Mutating an antibody Fv against a Campylobacterales helicase IV

The binder covers a mixed surface of helices, strands and loops on helicase IV from Campylobacterales, where aromatic side chains lie among charged and polar ones. All structures and binding effects here come from computation, and none has been tested experimentally.

Target sequence: MGRELLCNENFINEIVKASEKSSKKEQKEDFREKFKAEYRTNDGHYVRSRAELVIANWLFTEGIAYAYEKKVPIKEDVYCDFYIPKGKIYIEFWGYVDDEAYIKRKEQKIELYKKYGLNLIEIDNDKIGNLDDYLPKELLKFGVSLNL

Starting Fv: VH: DVQLQESGPSLVKPSQTLSLTCSVTGDSSTSDFLSWIRKFPGNRLEYMGYVAYGGSAIYNPSLKSRISITRDTSKNQYYLDLNSVTTEDTATYYCANDQTPYWGQGTLVTVSA VL: DIVLTQSPATLSVTPGNSVSLSCRASQSVSYNLHWYQQKSHESPRLLIKAADELESGIPSRFSGSGSGTDFTLSINSVETEDFGMYFCQQGAGYLVTFGGGTKLEIK

Predicted starting complex, target first:
């Protein structure tokens, strides 16, 4: 029985999250195991940290569609924090500052984005408090303009 | 259940550093995020900042040059350091988990010569 | 910063009457607005999460409504244990902020 699915951002995000849970857990395993997605975003789904909440809410307020915790379409089994279809942009938040294994994993991920020529926006603690100044410039680099 | 308890000096002199500890006990040895909030005389609440699981912190910009929030996960303790205090830093200081019902009892810190 | 303006600053009420407390945000916070009660010599207590979700263990005489910039906390049939300070708090932006509070006192 085939029915056309009525798509909206929340429904798409739920499908994407279910699909991602069935795949390999390499990059998010420790974070997902320790932290539940208990932060409710303005667009009605849940993320795992306040930093992710701030990013998701910024994207929603600016009218930018995104997927949360999407598998990156490369040979390696890695996940991004956010994906913006309108520019094929991947967003990574680097929250860990004193974990050697995390830093190595971060460096490996950055090399993968570079290797496959993917559009990457990096957000760390210096940027998270000032997304209004930072993200518009980064999005424009990849051809995404905001309608203010 | 999770319990939070603030500890530290109740009296600090102007220009010194205010240092407080939040001890977390109960079922969870790992908090998602721990926040420091203070209440001034006159009942105004100020969110001071938080430290995330990975050790990174987010601070209120009004305190950015003076504040440090850190953690020791092996002791399940969180620390607030506020430098160069003045009498305007007199307040009751709370630690709390972000957006949860778990707040500490609060500790009054008076800044006075 | 997102400024939360609470009104009135003080509300005098006879027990048994109902009241509404207002919180207005300087920009939209969608549903990310929370209500706390703080009685004398106590820590703040979460009452309402996400604008209208009653926290477990909170009496049903408390309710919240609103979204975006205008929010209301309602207390039906105020009881003597309800007197104290009430704060709204937003968590949508980078910096969490609190309203200035409403003092609920006996008339």
């Amino acid at each position: 029985m085939g029915r056309e699915l009525l798509c909206n951002e929340n429904f798409i995000n739920e499908i994407v999250k279910a699909s991602e849970k069935s795949s390999k857990k390499e990059q998010k395993e420790d974070f997902r195991e320790k932290f539940k997605a208990e932060y409710r975003t303005n667009d009605g789904h849940y993320v795992r940290s306040r930093a992710e909440l701030v990013i998701a809410n910024w994207l929603f307020t600016e009218g930018i569609a995104y997927a949360y915790e999407k598998k990156v379409p490369i040979k390696e089994d890695v996940y991004c924090d956010f994906y913006i279809p309108k520019g094929k942009i991947y967003i990574e938040f680097w929250g860990y500052v004193d974990d050697e294994a995390y830093i190595k994993r971060k460096e490996q991920k950055i090399e993968l984005y570079k290797k496959y020529g993917l559009n990457l926006i990096e957000i760390d603690n210096d940027k998270i408090g000032n997304l209004d100044d930072y993200l518009p410039k980064e999005l424009l680099k990849f051809g995404v303009s905001l309608n203010l | 259940d999770v319990q939070l308890q603030e500890s530290g000096p109740s009296l600090v002199k102007p220009s010194q550093t205010l240092s407080l500890t939040c001890s977390v006990t109960g079922d969870s040895s790992t908090s998602d995020f721990l926040s420091w909030i203070r209440k001034f005389p006159g009942n105004r609440l100020e969110y001071m900042g938080y430290v995330a699981y990975g050790g990174s912190a987010i601070y209120n910009p009004s305190l950015k040059s003076r504040i440090s929030i850190t953690r020791d996960t092996s002791k399940n303790q969180y620390y607030l350091d506020l430098n160069s205090v003045t009498t305007e830093d007199t307040a009751t200081y709370y630690c709390a988990n972000d957006q949860t019902p778990y707040w500490g009892q609060g500790t009054l810190v008076t800044v006075s010569a | 910063d997102i400024v939360l303006t609470q009104s009135p600053a003080t509300l005098s009420v006879t027990p048994g009457n109902s009241v509404s407390l207002s919180c207005r945000a300087s920009q939209s916070v969608s549903y990310n607005l929370h209500w706390y009660q703080q009685k004398s010599h106590e820590s703040p207590r979460l009452l309402i999460k996400a604008a209208d979700e009653l926290e477990s263990g909170i009496p049903s005489r408390f309710s919240g409504s609103g979204s975006g910039t205008d929010f209301t906390l309602s207390i039906n049939s105020v009881e003597t244990e309800d007197f104290g300070m009430y704060f709204c708090q937003q968590g949508a932006g980078y910096l969490v902020t609190f309203g200035g509070g409403t003092k609920l006192e006996i008339k």

Numbering runs sequentially along each chain, without an antibody scheme. Each step mutates the running best, initially the starting Fv.

Step 1. Following light-chain V96Y, predicted binding is reduced. This CDR-L3 valine only grazes target R50, and the tyrosine variant cannot be placed reliably on the target. The ring may be too bulky here, and the mutation is dropped.

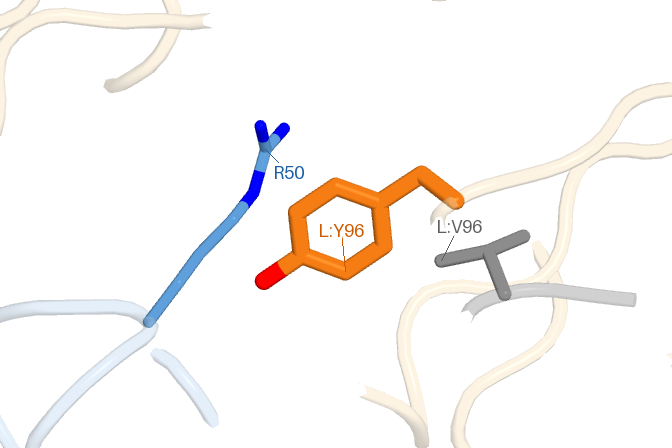
Light-chain V96Y beside target R50, with the old side chain gray, the new one orange and target residues blue. Each close-up shows one of several predicted models, with close polar atoms joined by dashes; the discussion ignores those that don't recur across predictions.

Step 2. If the binder takes on heavy-chain Y53F + light-chain G93F, its engagement will likely be enhanced. The CDR-H2 ring, minus its hydroxyl, still rests on target F35 and Y96. In CDR-L3, a glycine that hardly reached the target becomes a phenylalanine that packs against target N57 and hydrogen-bonds through its backbone to target R50. The pose shifts, and heavy-chain Y50 gains a hydrogen bond to the backbone of target A51. Added packing plausibly helps, though neither mutation is tested alone. Both carry forward.

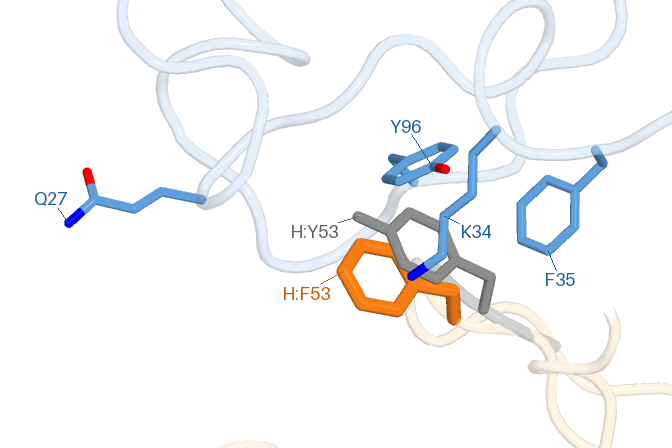
Heavy-chain Y53F with target K34, F35 and Y96.

Step 3. The short version for light-chain Y31L: likely better binding. The smaller CDR-L1 side chain has less contact with target R40, so the benefit may arise elsewhere. In CDR-H1, heavy-chain D32 gains packing on target Y39 and S49 and a hydrogen bond to the backbone of target R50, although heavy-chain F33, Y50 and Q99 each lose a contact. This becomes the running best.

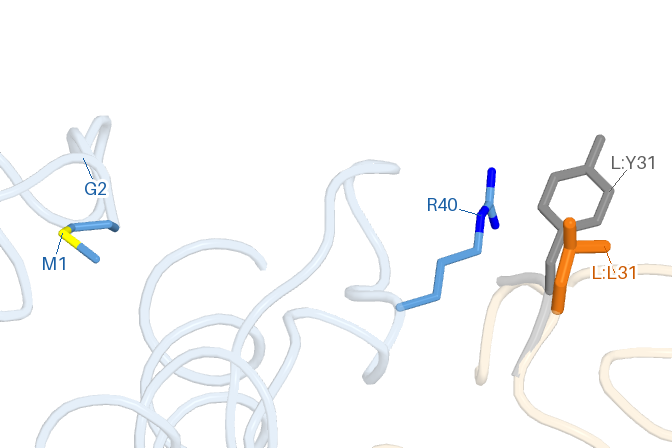
Light-chain Y31L with target M1, G2 and R40.

Step 4. If light-chain N32T is introduced, binding is expected to weaken sharply. The CDR-L1 asparagine brushes target R40, N42 and L53. Threonine hydrogen-bonds to target N42, and light-chain Y94 picks up target V54. These gains do not explain the loss, and the asparagine stays.

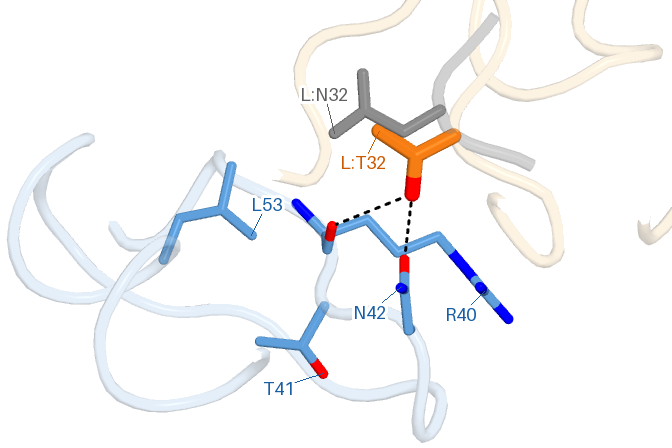
Light-chain N32T with target R40, N42 and L53.

Step 5. Computationally, heavy-chain Y50P + F53L compares very unfavorably with the running best. The original CDR-H2 rings cover target R50 and the target K34, F35 and Y96 patch, respectively, while the variant has no dependable pose. Lost aromatic surface or proline's backbone constraint could be responsible. Neither mutation is kept.

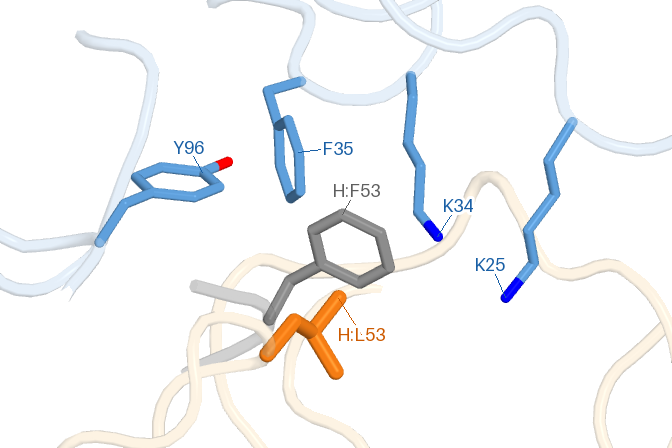
Heavy-chain F53L laid onto the earlier pose, near target K34, F35 and Y96.

Step 6. Following heavy-chain G55H + S56N in CDR-H2, modeled binding is reduced. Histidine reaches target F93, and asparagine keeps a backbone link to target G95 but lacks serine's hydrogen bond to target N125. The pose moves, and heavy-chain D32 loses its step 3 contacts. The new packing apparently fails to compensate, and the pair is discarded.

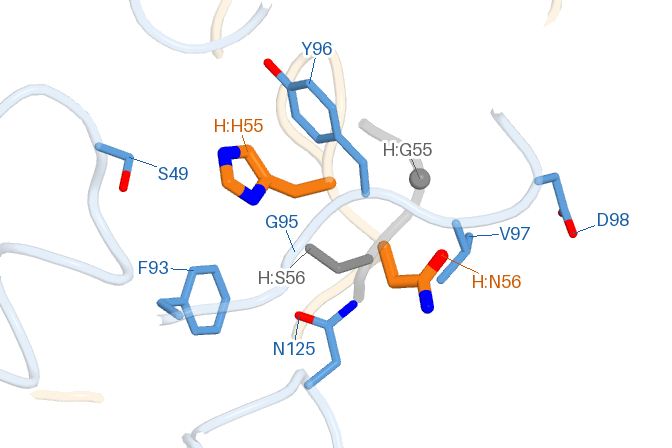
Heavy-chain G55H + S56N with target F93, G95 and N125.

Step 7. With light-chain S30T + V96I, engagement will likely be severely impaired. In CDR-L1, serine hydrogen-bonds to the backbone of target N42, and threonine still bonds to that residue. In CDR-L3, isoleucine packs more fully against target R50 than valine does. The contacts offer no clear reason for so large a drop, and both are left out.

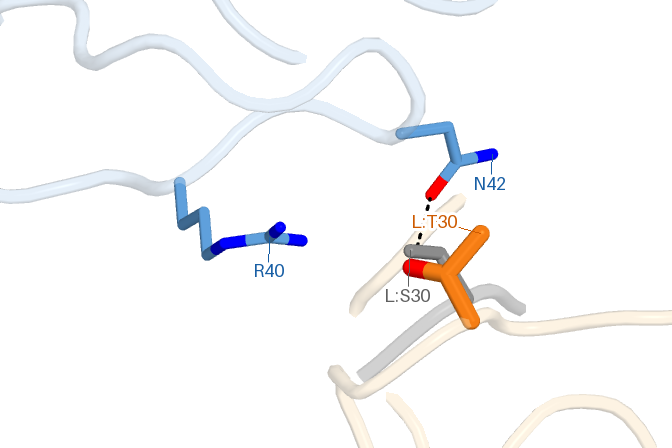
Light-chain S30T with target R40 and N42.

Step 8. The short version for heavy-chain F33L: likely no change. This CDR-H1 position keeps target R50 but gives up target Y39, and heavy-chain D32 loses its step 3 contacts. The ring therefore looks dispensable, but the running best stays as it is.

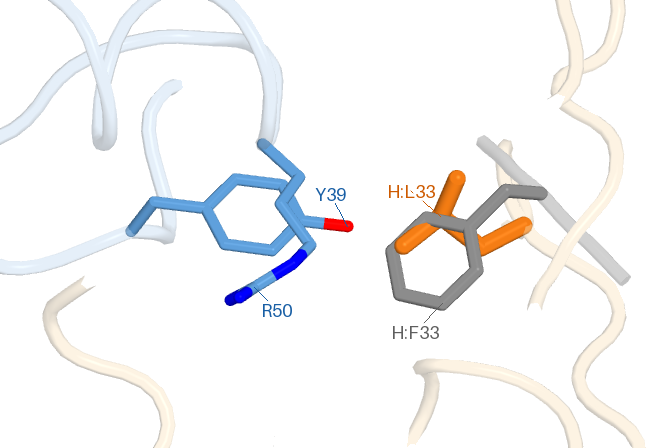
Heavy-chain F33L with target Y39 and R50.

Step 9. If heavy-chain Y50W + G55S is introduced, binding is predicted to weaken. Tryptophan lies against target R50 as tyrosine does, and serine only skims target V97. Heavy-chain Q99 gains target Y39, while heavy-chain D32 sheds its step 3 contacts. That same loss is tolerated in step 8, so it is an incomplete explanation. The pair is dropped.

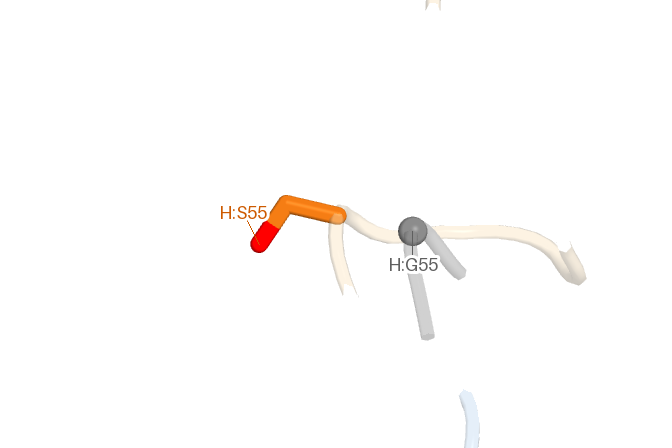
Heavy-chain G55S, with the old binder laid onto the new pose and no target residue close enough to draw.

Step 10. Computationally, light-chain V29D + F93M binds far less favorably than the running best. The CDR-L1 valine scarcely meets target N42, the phenylalanine engages target R50 and N57, and the variant finds no reliable placement. A charge may disturb a valine site that supports its loop, or the ring may be missed. Neither is retained.

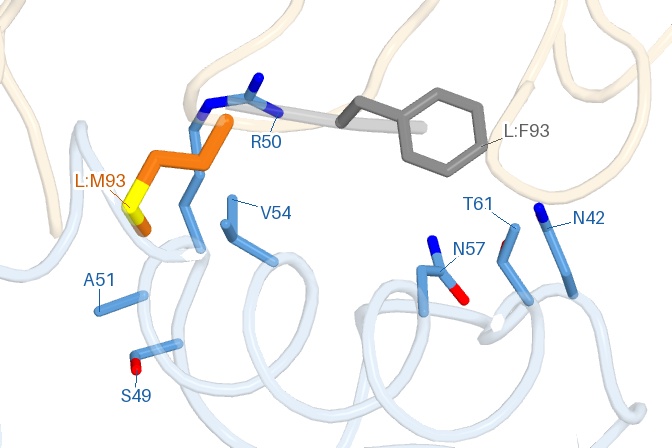
Light-chain F93M laid onto the earlier pose, near target R50, V54 and N57.

Step 11. Following heavy-chain F53A + light-chain S30R, predicted binding is greatly reduced. Alanine removes the ring lying on target K34, F35 and Y96, while arginine puts a long, charged side chain where serine fits against target N42. Either could hurt, but the pose is too uncertain to tell. Both are rejected.

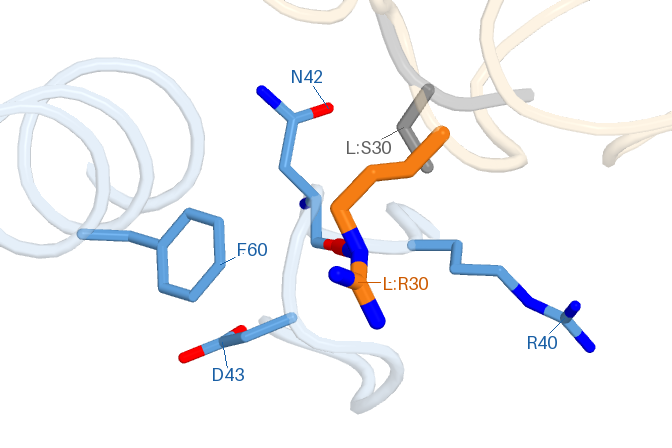
Light-chain S30R with target R40, N42, D43 and F60.

Step 12. If the binder takes on heavy-chain F33H, engagement will likely be preserved. Histidine keeps target Y39, trades target R50 for S49, and hydrogen-bonds to the backbone of target R48. In the shifted pose, new contacts include a salt bridge from heavy-chain D98 to target R50, but heavy-chain D32 loses its step 3 contacts. The exchanges seem to cancel, and the running best stands.

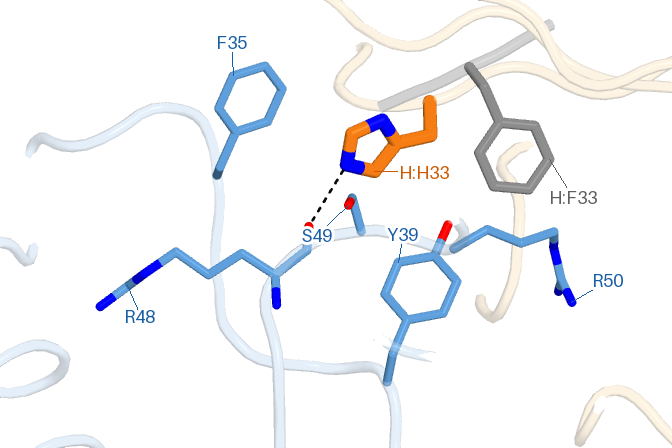
Heavy-chain F33H with target Y39, R48, S49 and R50.

Step 13. The short version for heavy-chain G55Y + Q99P: likely little difference. Tyrosine adds packing on target F93 and G95. In CDR-H3, proline meets target Y39, where glutamine only brushed target E38. The pose shifts, and heavy-chain F33 and Y50 gain contacts as heavy-chain D32 loses them, apparently another even trade. The pair is not adopted.

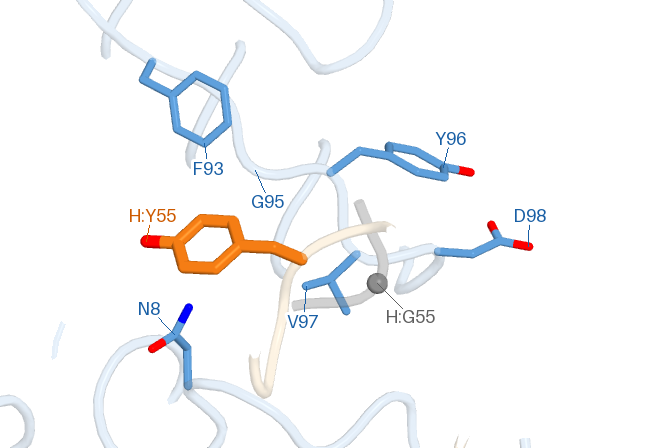
Heavy-chain G55Y with target F93, G95, Y96 and V97.

Step 14. If heavy-chain S29E + light-chain A92H is introduced, binding is expected to weaken greatly. The CDR-H1 serine has no steady target contact, while the CDR-L3 alanine hydrogen-bonds through its backbone to target N57. No trustworthy pose emerges. Histidine may crowd that close approach, though the glutamate could also contribute. Both are dropped.

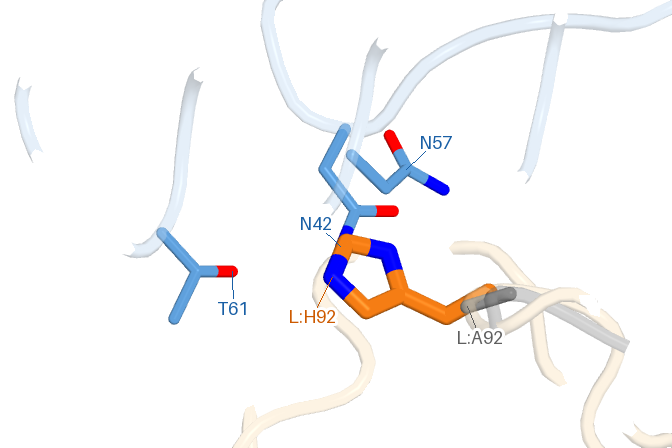
Light-chain A92H laid onto the earlier pose, near target N42, N57 and T61.

Step 15. Computationally, heavy-chain F53W + D98M fares far worse than the running best. Tryptophan enlarges the ring facing target F35 and Y96, and methionine cannot reproduce the CDR-H3 aspartate's hydrogen bond to target Y39. Without a reliable pose, crowding and lost polarity both remain guesses. Neither is kept.

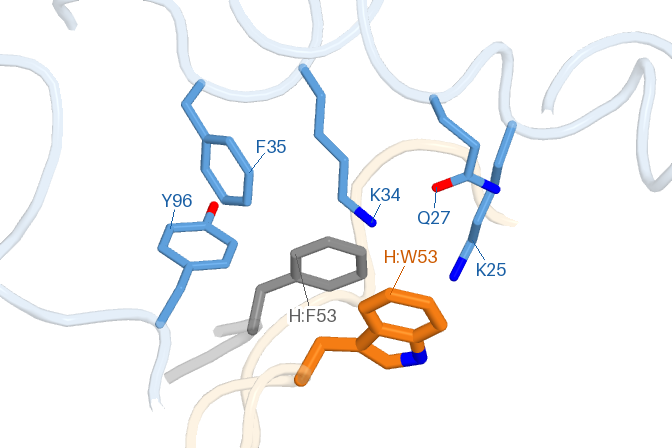
Heavy-chain F53W laid onto the earlier pose, near target K34, F35 and Y96.

Step 16. Following heavy-chain S31I + F33L in CDR-H1, predicted binding is enhanced. Isoleucine, like serine, only grazes target F35, and leucine retains target R50. Heavy-chain Q99 gains packing on target Y39, while heavy-chain D32 and D98 each lose a hydrogen bond. Because the leucine alone is neutral in step 8, the isoleucine appears to matter, by itself or in combination, although the contacts do not show why. Both carry forward.

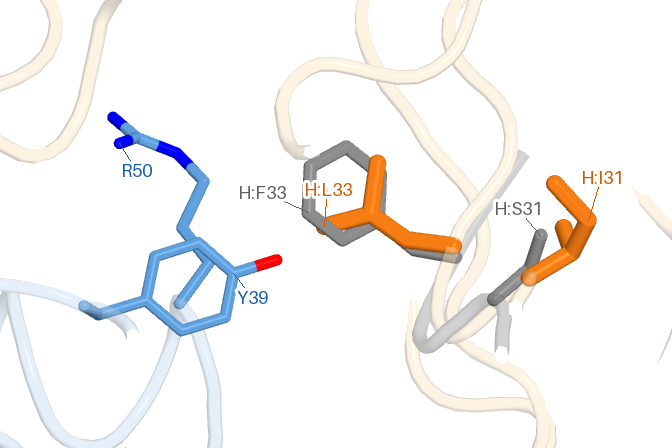
Heavy-chain S31I + F33L with target Y39 and R50.

Step 17. If the binder takes on heavy-chain S56K, engagement will likely be badly impaired. Lysine still touches target N125, now joined by heavy-chain I58. However, heavy-chain A57 loses its backbone hydrogen bond to that residue, and heavy-chain D32 loses packing on target Y39. The long, charged side chain may unsettle CDR-H2, and serine stays.

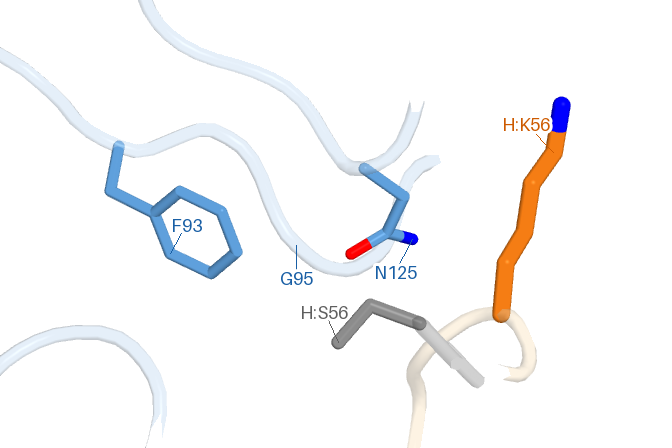
Heavy-chain S56K with target F93, G95 and N125.

The overall best is the step 16 design, carrying heavy-chain S31I + F33L + Y53F and light-chain Y31L + G93F. It is predicted to bind far better than the start, with a confidently modeled interface.

Final Fv: VH: DVQLQESGPSLVKPSQTLSLTCSVTGDSSTIDLLSWIRKFPGNRLEYMGYVAFGGSAIYNPSLKSRISITRDTSKNQYYLDLNSVTTEDTATYYCANDQTPYWGQGTLVTVSA VL: DIVLTQSPATLSVTPGNSVSLSCRASQSVSLNLHWYQQKSHESPRLLIKAADELESGIPSRFSGSGSGTDFTLSINSVETEDFGMYFCQQGAFYLVTFGGGTKLEIK

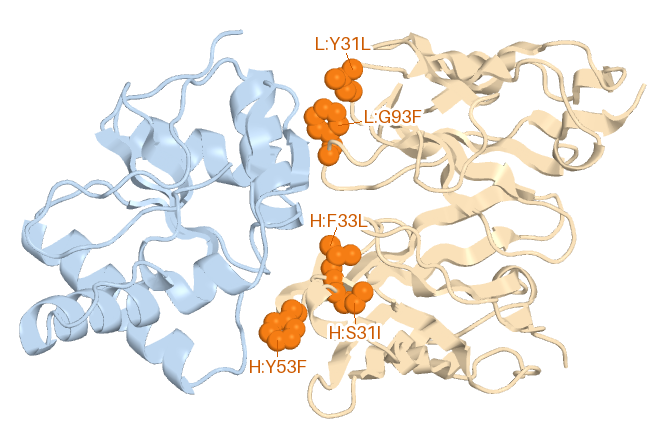
The final complex, with the target pale blue, the binder pale orange and side chains that differ from the start as orange spheres.

Against this target, the predictions favor surrounding target R50, with packing from heavy-chain L33 and Y50 and backbone hydrogen bonds from light-chain G91, F93 and Y94. They favor phenylalanine at heavy-chain 53, on target K34, F35 and Y96, and at light-chain 93, on target N57, although both positions are only ever changed in pairs. Heavy-chain I58 and light-chain Y94 give target I128 hydrophobic cover, while polar heavy-chain D32 and Q99 meet target Y39. Aliphatic residues suit position 31 of both chains, and heavy-chain 33 accepts leucine, phenylalanine or histidine.

The predictions also favor keeping small or polar residues where the loops approach target N42, N57 and N125: light-chain S30, N32 and A92, and heavy-chain S56. They argue against tyrosine at light-chain 96, threonine at light-chain 32 and lysine at heavy-chain 56, and, on paired evidence, against replacing heavy-chain Y50 or F53. An extra contact alone is a poor reason to keep a mutation, since several variants gain one and are still predicted to bind worse.